Binder changes against a LuxR family regulator

The site posed a mixed chemical problem: aromatic and aliphatic side chains to be covered, with amides, hydroxyls and a lysine among them that would give up water as a partner approached. The target was a LuxR family transcriptional regulator from Alcaligenaceae, possibly one domain of it, and the binder was an 84-residue miniprotein that met it through helices 2 and 3. All structures and binding effects were predicted from modelled interfaces, not measured.

Target sequence: MLEPSVNLSTNPFQQLTPRETQVMWLVSKGMPNKLCATKLGCSTRTIEVHRSRIFRKLKVRNAIELVSLLQQTLMQQASTTH

Starting binder: QSLLEEAKEIFKELIEELKEAKEAGSDQNEIWNLMIFIIIADNNIYKMERNGGGAGLSKKEIKQIKKKLKAMKKYLRKIRKKRQ

Predicted complex (target, then binder):
């Protein structure tokens, strides 16, 4: 029996479900929960649940820290050794 | 060329690179990095479009956007070089 393919996360964003990734995208723009809910066709409470899960998975406390993590990742991955 | 136009060009390049990376079966780290960079580029475009194409942004905000775009261009060169 073949073992399921298991990837240890080397990128913390891989922990996010597709729906959480969509919410993360909108939250990172600073979009209010009501607009996020409208764009994704769900309730604002559903957005709040997703935000909480994203923040827990990425070990950030709020949207400001989420944006900082995204930017930190950009700067780290853009680095080259010459 | 304006900062907004430059950001849109880089956004397009990142989208194209993500598509190629998925088709080529690139490693998951590269795919996620491209997705992260796309999100950041989209944020920059969204912010500039809400602020007169960038004219309404402070000097500090403009400097930060330029820094991020430069980092994205550097990353694009890096992954394209690896593909050669």
């Amino acid at each position: 029996m073949l073992e399921p393919s298991v990837n240890l996360s080397t990128n913390p964003f891989q922990q996010l479900t597709p729906r959480e990734t969509q919410v993360m995208w909108l939250v990172s723009k600073g979009m209010p929960n009501k607009l996020c809910a409208t764009k994704l066709g769900c309730s604002t409470r559903t957005i709040e649940v997703h935000r909480s899960r994203i923040f827990r998975k990425l070990k950030v406390r709020n949207a400001i820290e989420l944006v900082s993590l995204l930017q930190q990742t950009l700067m780290q991955q853009a680095s080259t050794t010459h | 060329q304006s900062l907004l136009e430059e950001a849109k060009e880089i956004f397009k390049e990142l989208i194209e690179e993500l598509k190629e990376a998925k088709e080529a079966g690139s490693d998951q780290n590269e795919i996620w990095n491209l997705m992260i960079f796309i999100i950041i580029a989209d944020n920059n475009i969204y912010k500039m479009e809400r602020n007169g194409g960038g004219a309404g942004l402070s000097k500090k905000e403009i400097k930060q956007i330029k820094k991020k775009l430069k980092a994205m261009k550097k990353y694009l060169r890096k992954i394209r070089k690896k593909r050669q």

Each trial was made on the best design so far, called the template, and compared with it.

Trial 1 made A71W in helix 3, where the binder's Ala71 lay against target Leu74 and Met75. The variant's binding was predicted to be far weaker than the template's. No reliable bound arrangement emerged, probably because an indole could not fit where a methyl group had sat.

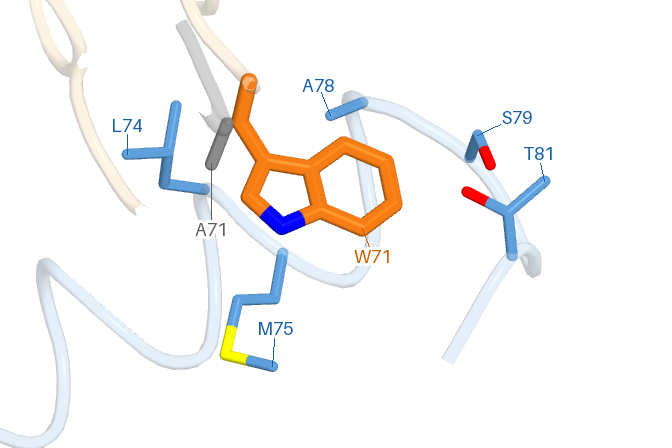
A71W near target Leu74 and Met75, with the old side chain in gray, the new one in orange and target residues in blue. Dashes in these pictures mark polar contacts in a single prediction; some don't hold up in repeat predictions, and the text doesn't count them.

Trial 2 made N43D/Y46D/K68E. In helix 2, Asn43 hydrogen-bonded to target Ser28 and its backbone and, like Tyr46, touched target Lys29; in helix 3, Lys68 rested on target Gln71. Predicted binding strength fell far below the template's. The model found no convincing complex. Burying a carboxylate beside Ser28 may have been costly, but the three changes could not be separated.

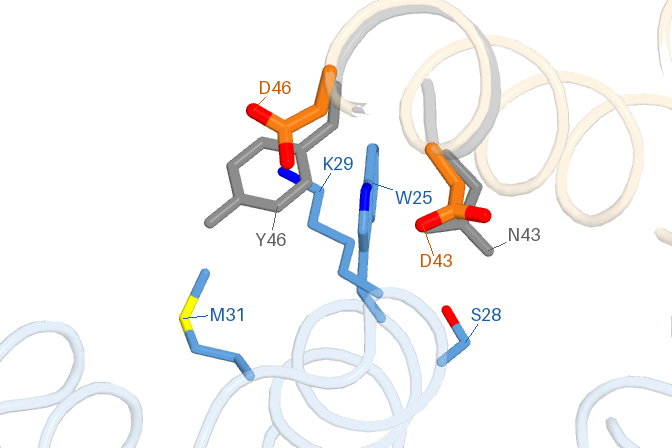
N43D/Y46D laid onto the earlier design's pose, near target Trp25, Ser28 and Lys29.

Trial 3 made I39V/I40V/Y46D, all in helix 2. Ile39 touched target Trp25, Ile40 target Leu70 and Leu74, and Tyr46 target Lys29. This form was expected to grip the target less tightly. Both valines kept those partners, Val40 added target Gln71, and Asp46 formed a salt bridge with Lys29. Thinner hydrophobic packing may have outweighed the new charge pair.

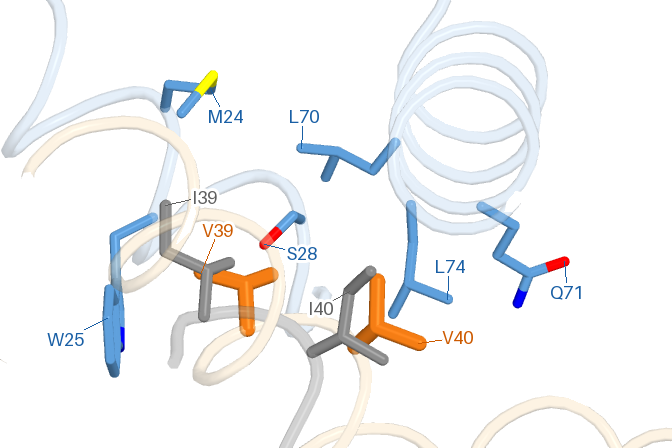
I39V and I40V among target Met24, Trp25, Leu70, Gln71 and Leu74.

Trial 4 looked at Y46D alone, replacing the ring that lay against target Lys29. The predicted call was enhanced binding. Asp46 again made the salt bridge, and a carboxylate probably suited the lysine's charged tip better than an aromatic ring did. This pointed to the accompanying changes as the trouble in trials 2 and 3. Y46D entered the template.

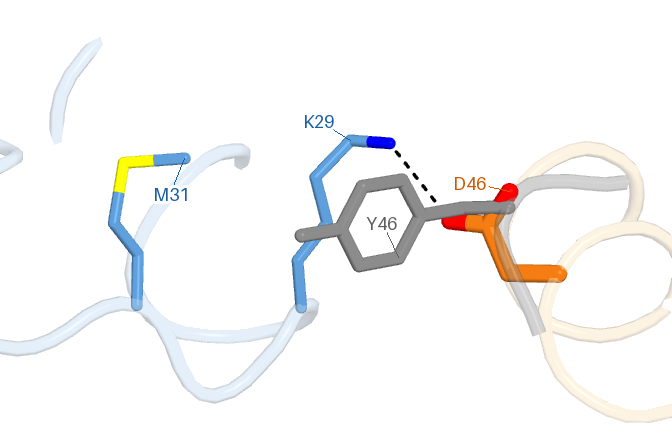
Y46D beside target Lys29 and Met31.

Trial 5 made I36V in helix 2, where Ile36 sat among target Phe13, Leu70 and Thr73. Carrying it, the binder was predicted to bind worse than the template. Val36 kept Leu70 and Thr73 but no longer reached Phe13. The binder's Lys68 gained target Leu74, while its Ala71 and Tyr75 lost target Met75 and Ala78, respectively. One missing methyl seemed to loosen the fit in this setting.

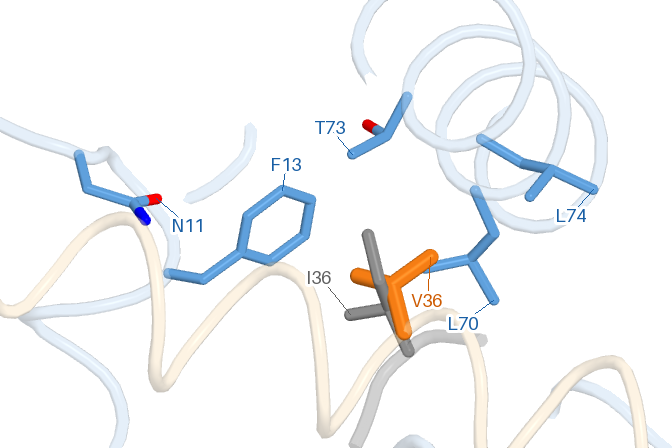
I36V among target Phe13, Leu70 and Thr73.

Trial 6 assessed I39V alone, shortening the side chain that met target Trp25. Computed binding was much weaker than the template's, and the binder had no dependable placement. Isoleucine's extra carbon may have been needed against the indole. Why trial 3, which also had Val39, had retained a bound arrangement was unexplained.

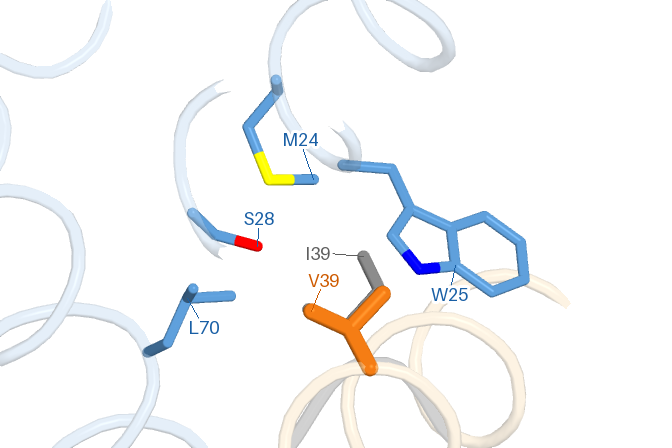
I39V near target Met24, Trp25, Ser28 and Leu70.

Trial 7 made K78R late in helix 3, where Lys78 hydrogen-bonded to the backbone of target Thr80. Modelled binding strength was higher than the template's. Arg78 bonded instead to the backbone of target Ala78 and lay against target Thr81. Its broad guanidinium group plausibly suited the exposed carbonyls at the end of the target helix. K78R was carried forward.

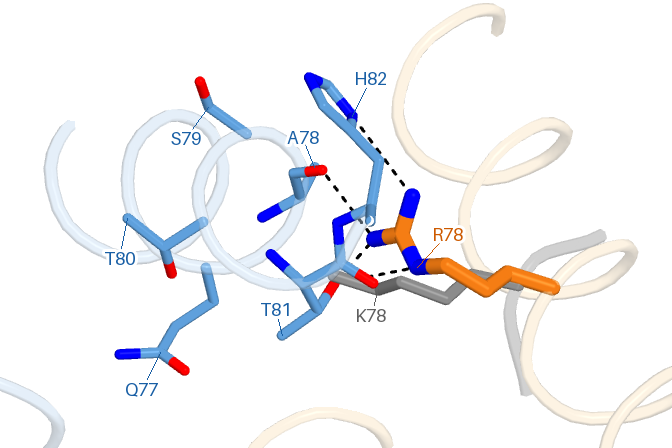
K78R beside target Gln77, Ala78, Thr80 and Thr81.

Trial 8 made I36V/D42T/K74Y. Ile36 touched target Phe13 and Leu70; Asp42, in helix 2, lay against and hydrogen-bonded to target Trp25 and paired with target Lys29; Lys74, in helix 3, had no lasting contact. This form was predicted to grip far less tightly, and no credible complex formed. Threonine could not replace the salt bridge, a plausible cost, though no change was isolated here.

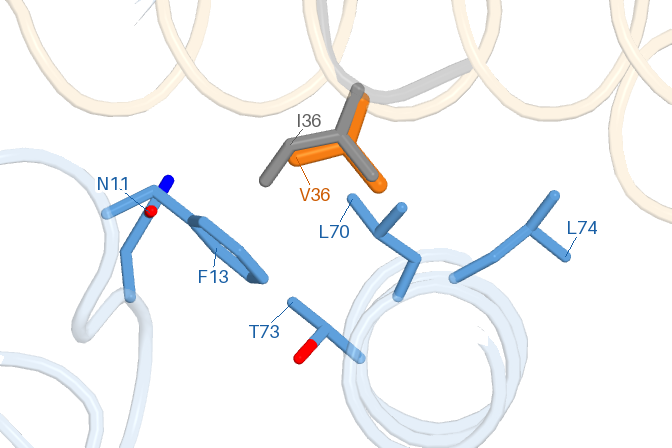
I36V laid onto the earlier design's pose, near target Phe13, Leu70 and Thr73.

Trial 9 looked at W32M in helix 2, where Trp32 covered target Phe13, Gln14 and Thr21. The prediction was improved binding. Met32 kept Phe13 and Gln14 and reached target Asn11, while the binder's Met35 took over Thr21; its Asn43 lost the bond to the target's Ser28 backbone. A flexible chain may have followed this junction of loop and helix better than a rigid indole. W32M joined the template.

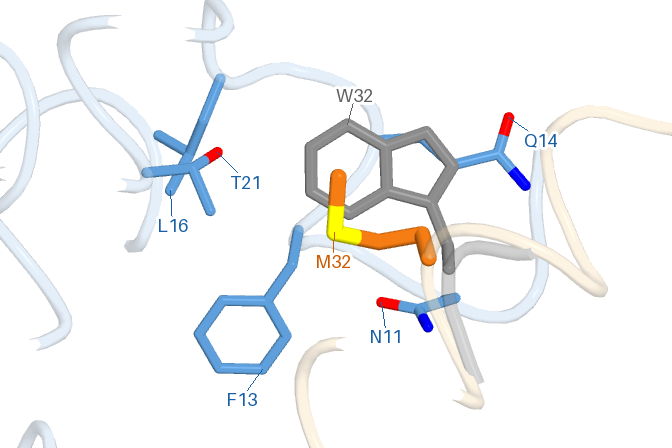
W32M near target Asn11, Phe13, Gln14 and Thr21.

Trial 10 made I36W, replacing the isoleucine set among target Phe13, Leu70 and Thr73. With it, the binder was expected to bind far worse than the template. The model could not settle on a complex, which suggested that this hydrophobic hollow lacked room for a double ring.

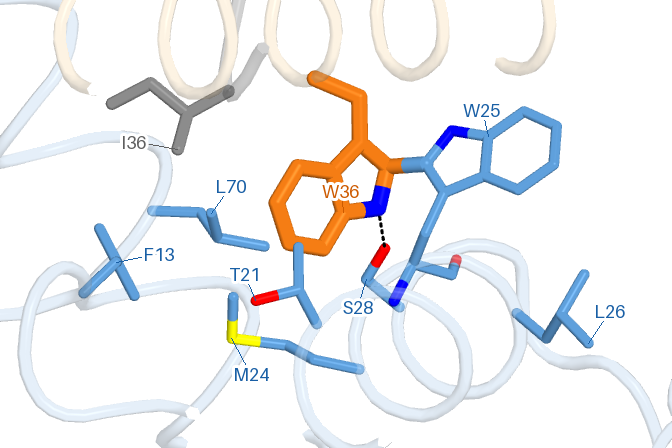
I36W near target Phe13, Met24, Trp25 and Leu70.

Trial 11 assessed F37L in helix 2, where Phe37 spanned target Leu74 and Gln77. Predicted binding was much weaker than the template's. Leu37 held only Leu74. The binder's Lys68 and Ala71 gained that same leucine, but its Met32, Ile36 and Ala71 lost target Asn11, Thr73 and Met75, respectively. The flat ring had probably helped seat both helices.

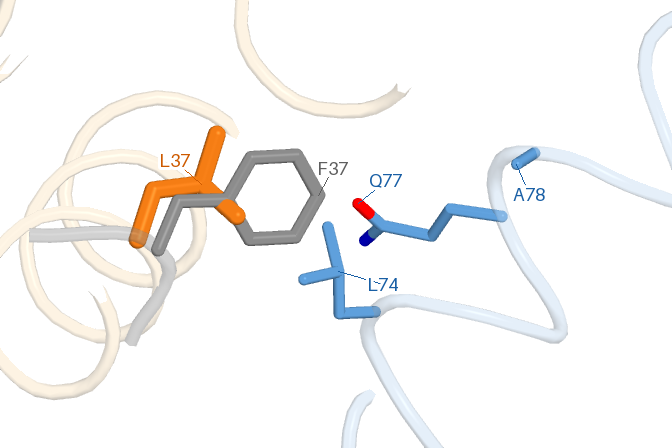
F37L beside target Leu74, Gln77 and Ala78.

Trial 12 made N33Q in helix 2, where Asn33 hydrogen-bonded to target Asn11 and Gln77 and lay against the latter. Computed binding strength dropped far below the template's, with no trustworthy bound structure. The amide was unchanged, so the extra methylene probably carried it past its partners.

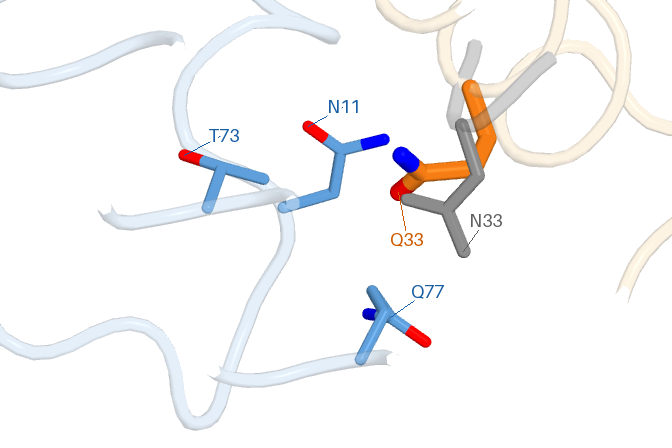
N33Q near target Asn11, Thr73 and Gln77.

Trial 13 made I39L at the position facing target Trp25. This form was predicted to grip much less tightly. Leu39 touched target Trp25, Lys29 and Leu70, but the binder's Asp42 lost its hydrogen bond to Trp25, and its Met35 and Ile36 lost target Thr21 and Thr73, respectively. Moving the branch point apparently disturbed the neighbors. Taken with I39V, this suggested that both length and shape mattered.

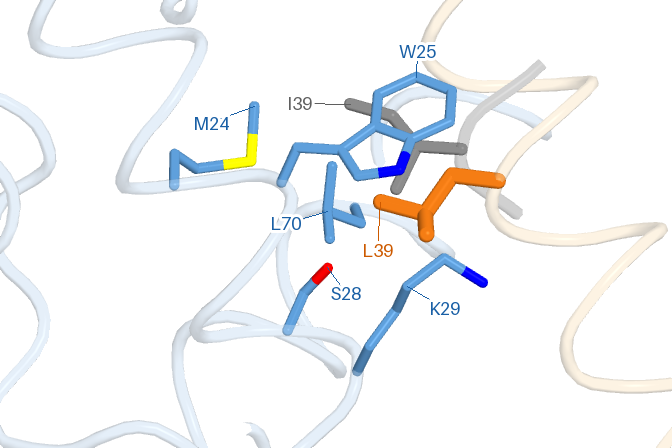
I39L among target Trp25, Lys29 and Leu70.

Trial 14 looked at N43T, removing the amide that hydrogen-bonded to target Ser28. The predicted call was sharply reduced binding. Thr43 only grazed the serine, while the binder's Ile36 came off target Thr73 and its Asp42 stopped resting on target Trp25. The hydroxyl probably sat too near the helix to reach as the amide had.

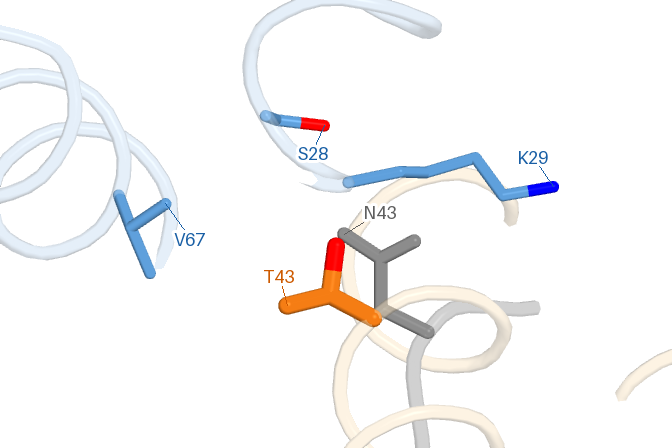
N43T near target Ser28, Lys29 and Val67.

Trial 15 made I36Y/A71Y/M72A. Ile36 met target Phe13, Leu70 and Thr73; in helix 3, Ala71 met target Met75 and Met72 met target Leu74. Carrying these, the binder was modelled as binding far worse, with no well-defined complex. Rings now filled two positions where tryptophan had fared badly, so crowding was likely, though trimming Met72 could also have contributed.

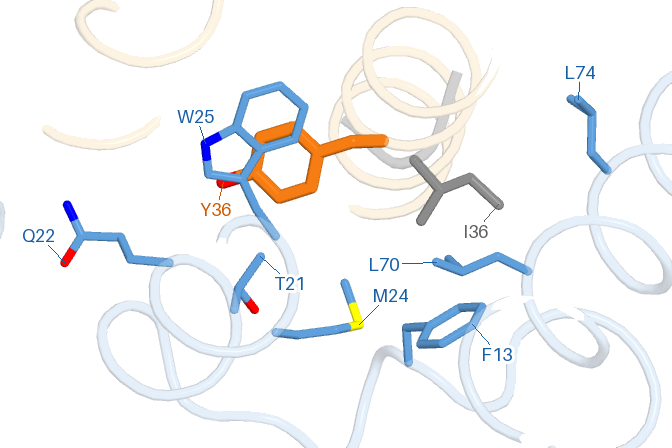
I36Y near target Phe13, Met24, Trp25 and Leu70.

Trial 16 assessed D42Y, replacing the aspartate that linked target Trp25 and Lys29. Expected binding was far weaker than the template's, and the binder could not be placed with any certainty. Tyrosine, like threonine in trial 8, lacked the charge that probably let one compact side chain serve both the indole NH and the lysine.

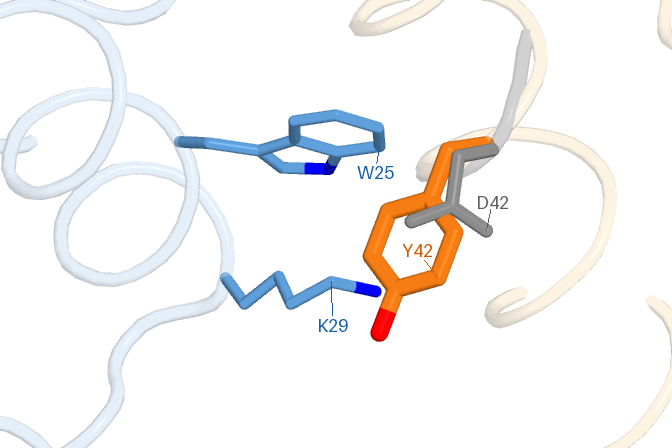
D42Y laid onto the earlier design's pose, beside target Trp25 and Lys29.

Trial 17 made M35I/I36V/K68H. In helix 2, Met35 touched target Thr21 and Ile36 target Phe13, Leu70 and Thr73; in helix 3, Lys68 touched target Gln71. Predicted binding strength rose above the template's. Ile35 only brushed Thr21, Val36 kept all of isoleucine's partners, and His68 met Gln71 and target Leu74. The binder's Met32 gained a backbone hydrogen bond to target Asn11, and its Ile39 reached target Met24. Unlike in trial 5, valine touched Phe13, perhaps because changed neighbors let the helix settle closer. No single change could be credited, and all three were kept.

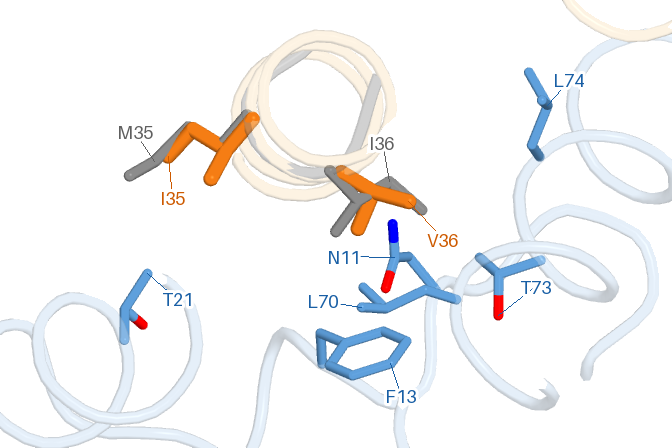
M35I and I36V near target Phe13, Thr21, Leu70 and Thr73.

Trial 18 made Y75F in helix 3, where Tyr75 rested on target Ala78. This form was computed to grip less tightly. Phe75 made only a glancing contact with target Gln77. The binder's Asn29 traded a hydrogen bond to Gln77 for contact with target Gln14, and its Ile39 and His68 lost target Met24 and Leu74, respectively. The hydroxyl may have helped position the ring, although it had shown no hydrogen bond to the target.

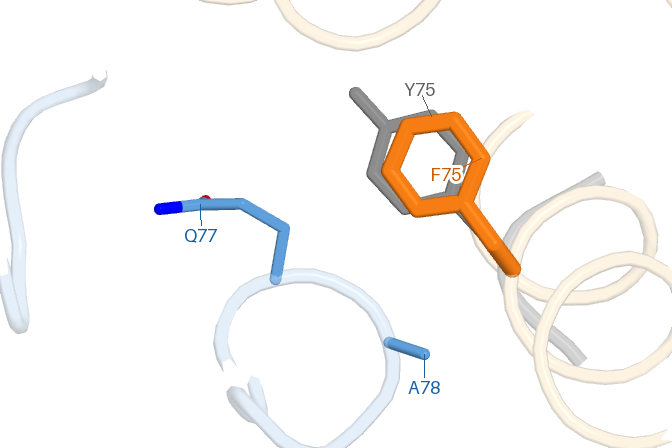
Y75F beside target Gln77 and Ala78.

Trial 19 looked at N44H in helix 2, where Asn44 had no persistent contact with the target. The prediction was essentially unchanged binding. His44 just skimmed target Gln71, and the binder's His68 gained target Met75. The position was probably too peripheral to matter much, and the change was not kept.

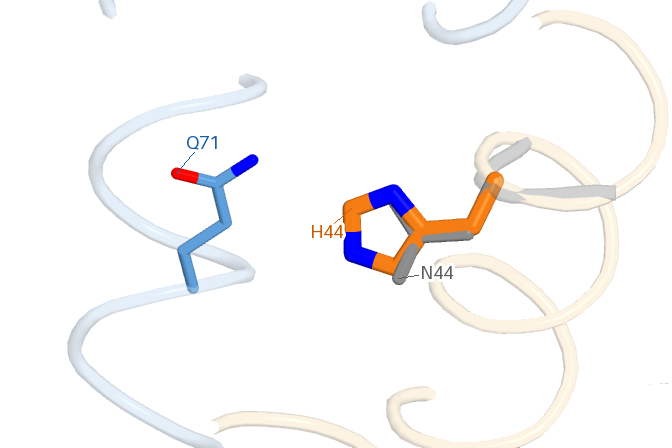
N44H near target Gln71.

The best design overall was that of trial 17, carrying W32M/M35I/I36V/Y46D/K68H/K78R. It was predicted to bind far better than the starting design, with a confidently modelled interface.

Final binder: QSLLEEAKEIFKELIEELKEAKEAGSDQNEIMNLIVFIIIADNNIDKMERNGGGAGLSKKEIKQIKKHLKAMKKYLRRIRKKRQ

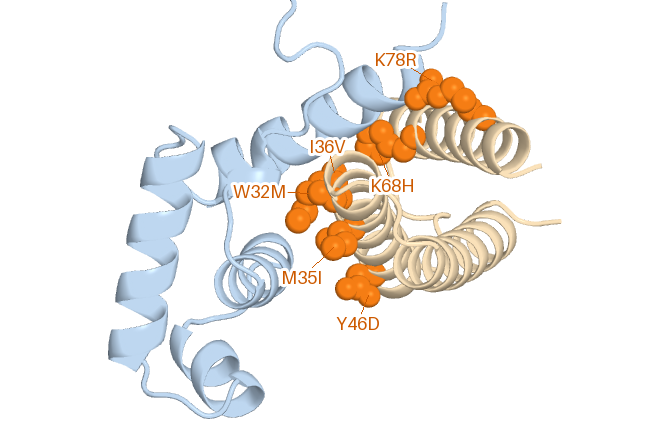
The final complex, with the target in pale blue, the binder in pale orange and side chains that differ from the start as orange spheres.

The predictions favored a closely fitted hydrophobic center on helix 2: Ile39 against target Met24 and Trp25, Phe37 across target Leu74 and Gln77, and a branched aliphatic residue at binder position 36 against target Phe13, Leu70 and Thr73. Valine served there only in altered surroundings. The binder's Ile38 on target Trp25 and Ile40 on target Leu70 and Leu74 completed the patch, though neither was varied alone. Flexible Met32 was preferred to tryptophan beside target Asn11, Phe13 and Gln14.

Around that center, they favored polar groups of the proper reach and charge: Asn33 for target Asn11 and Gln77, Asn43 for target Ser28, and Asp42 and Asp46 for target Lys29. On helix 3 they favored small Ala71 against target Leu74 and Met75, Tyr75 beside target Ala78, and Arg78 for the target's backbone. They argued against large rings at binder positions 36 and 71, against losing the charge at 42, and against assuming that conservative swaps at 33, 37, 39, 43 or 75 would be harmless.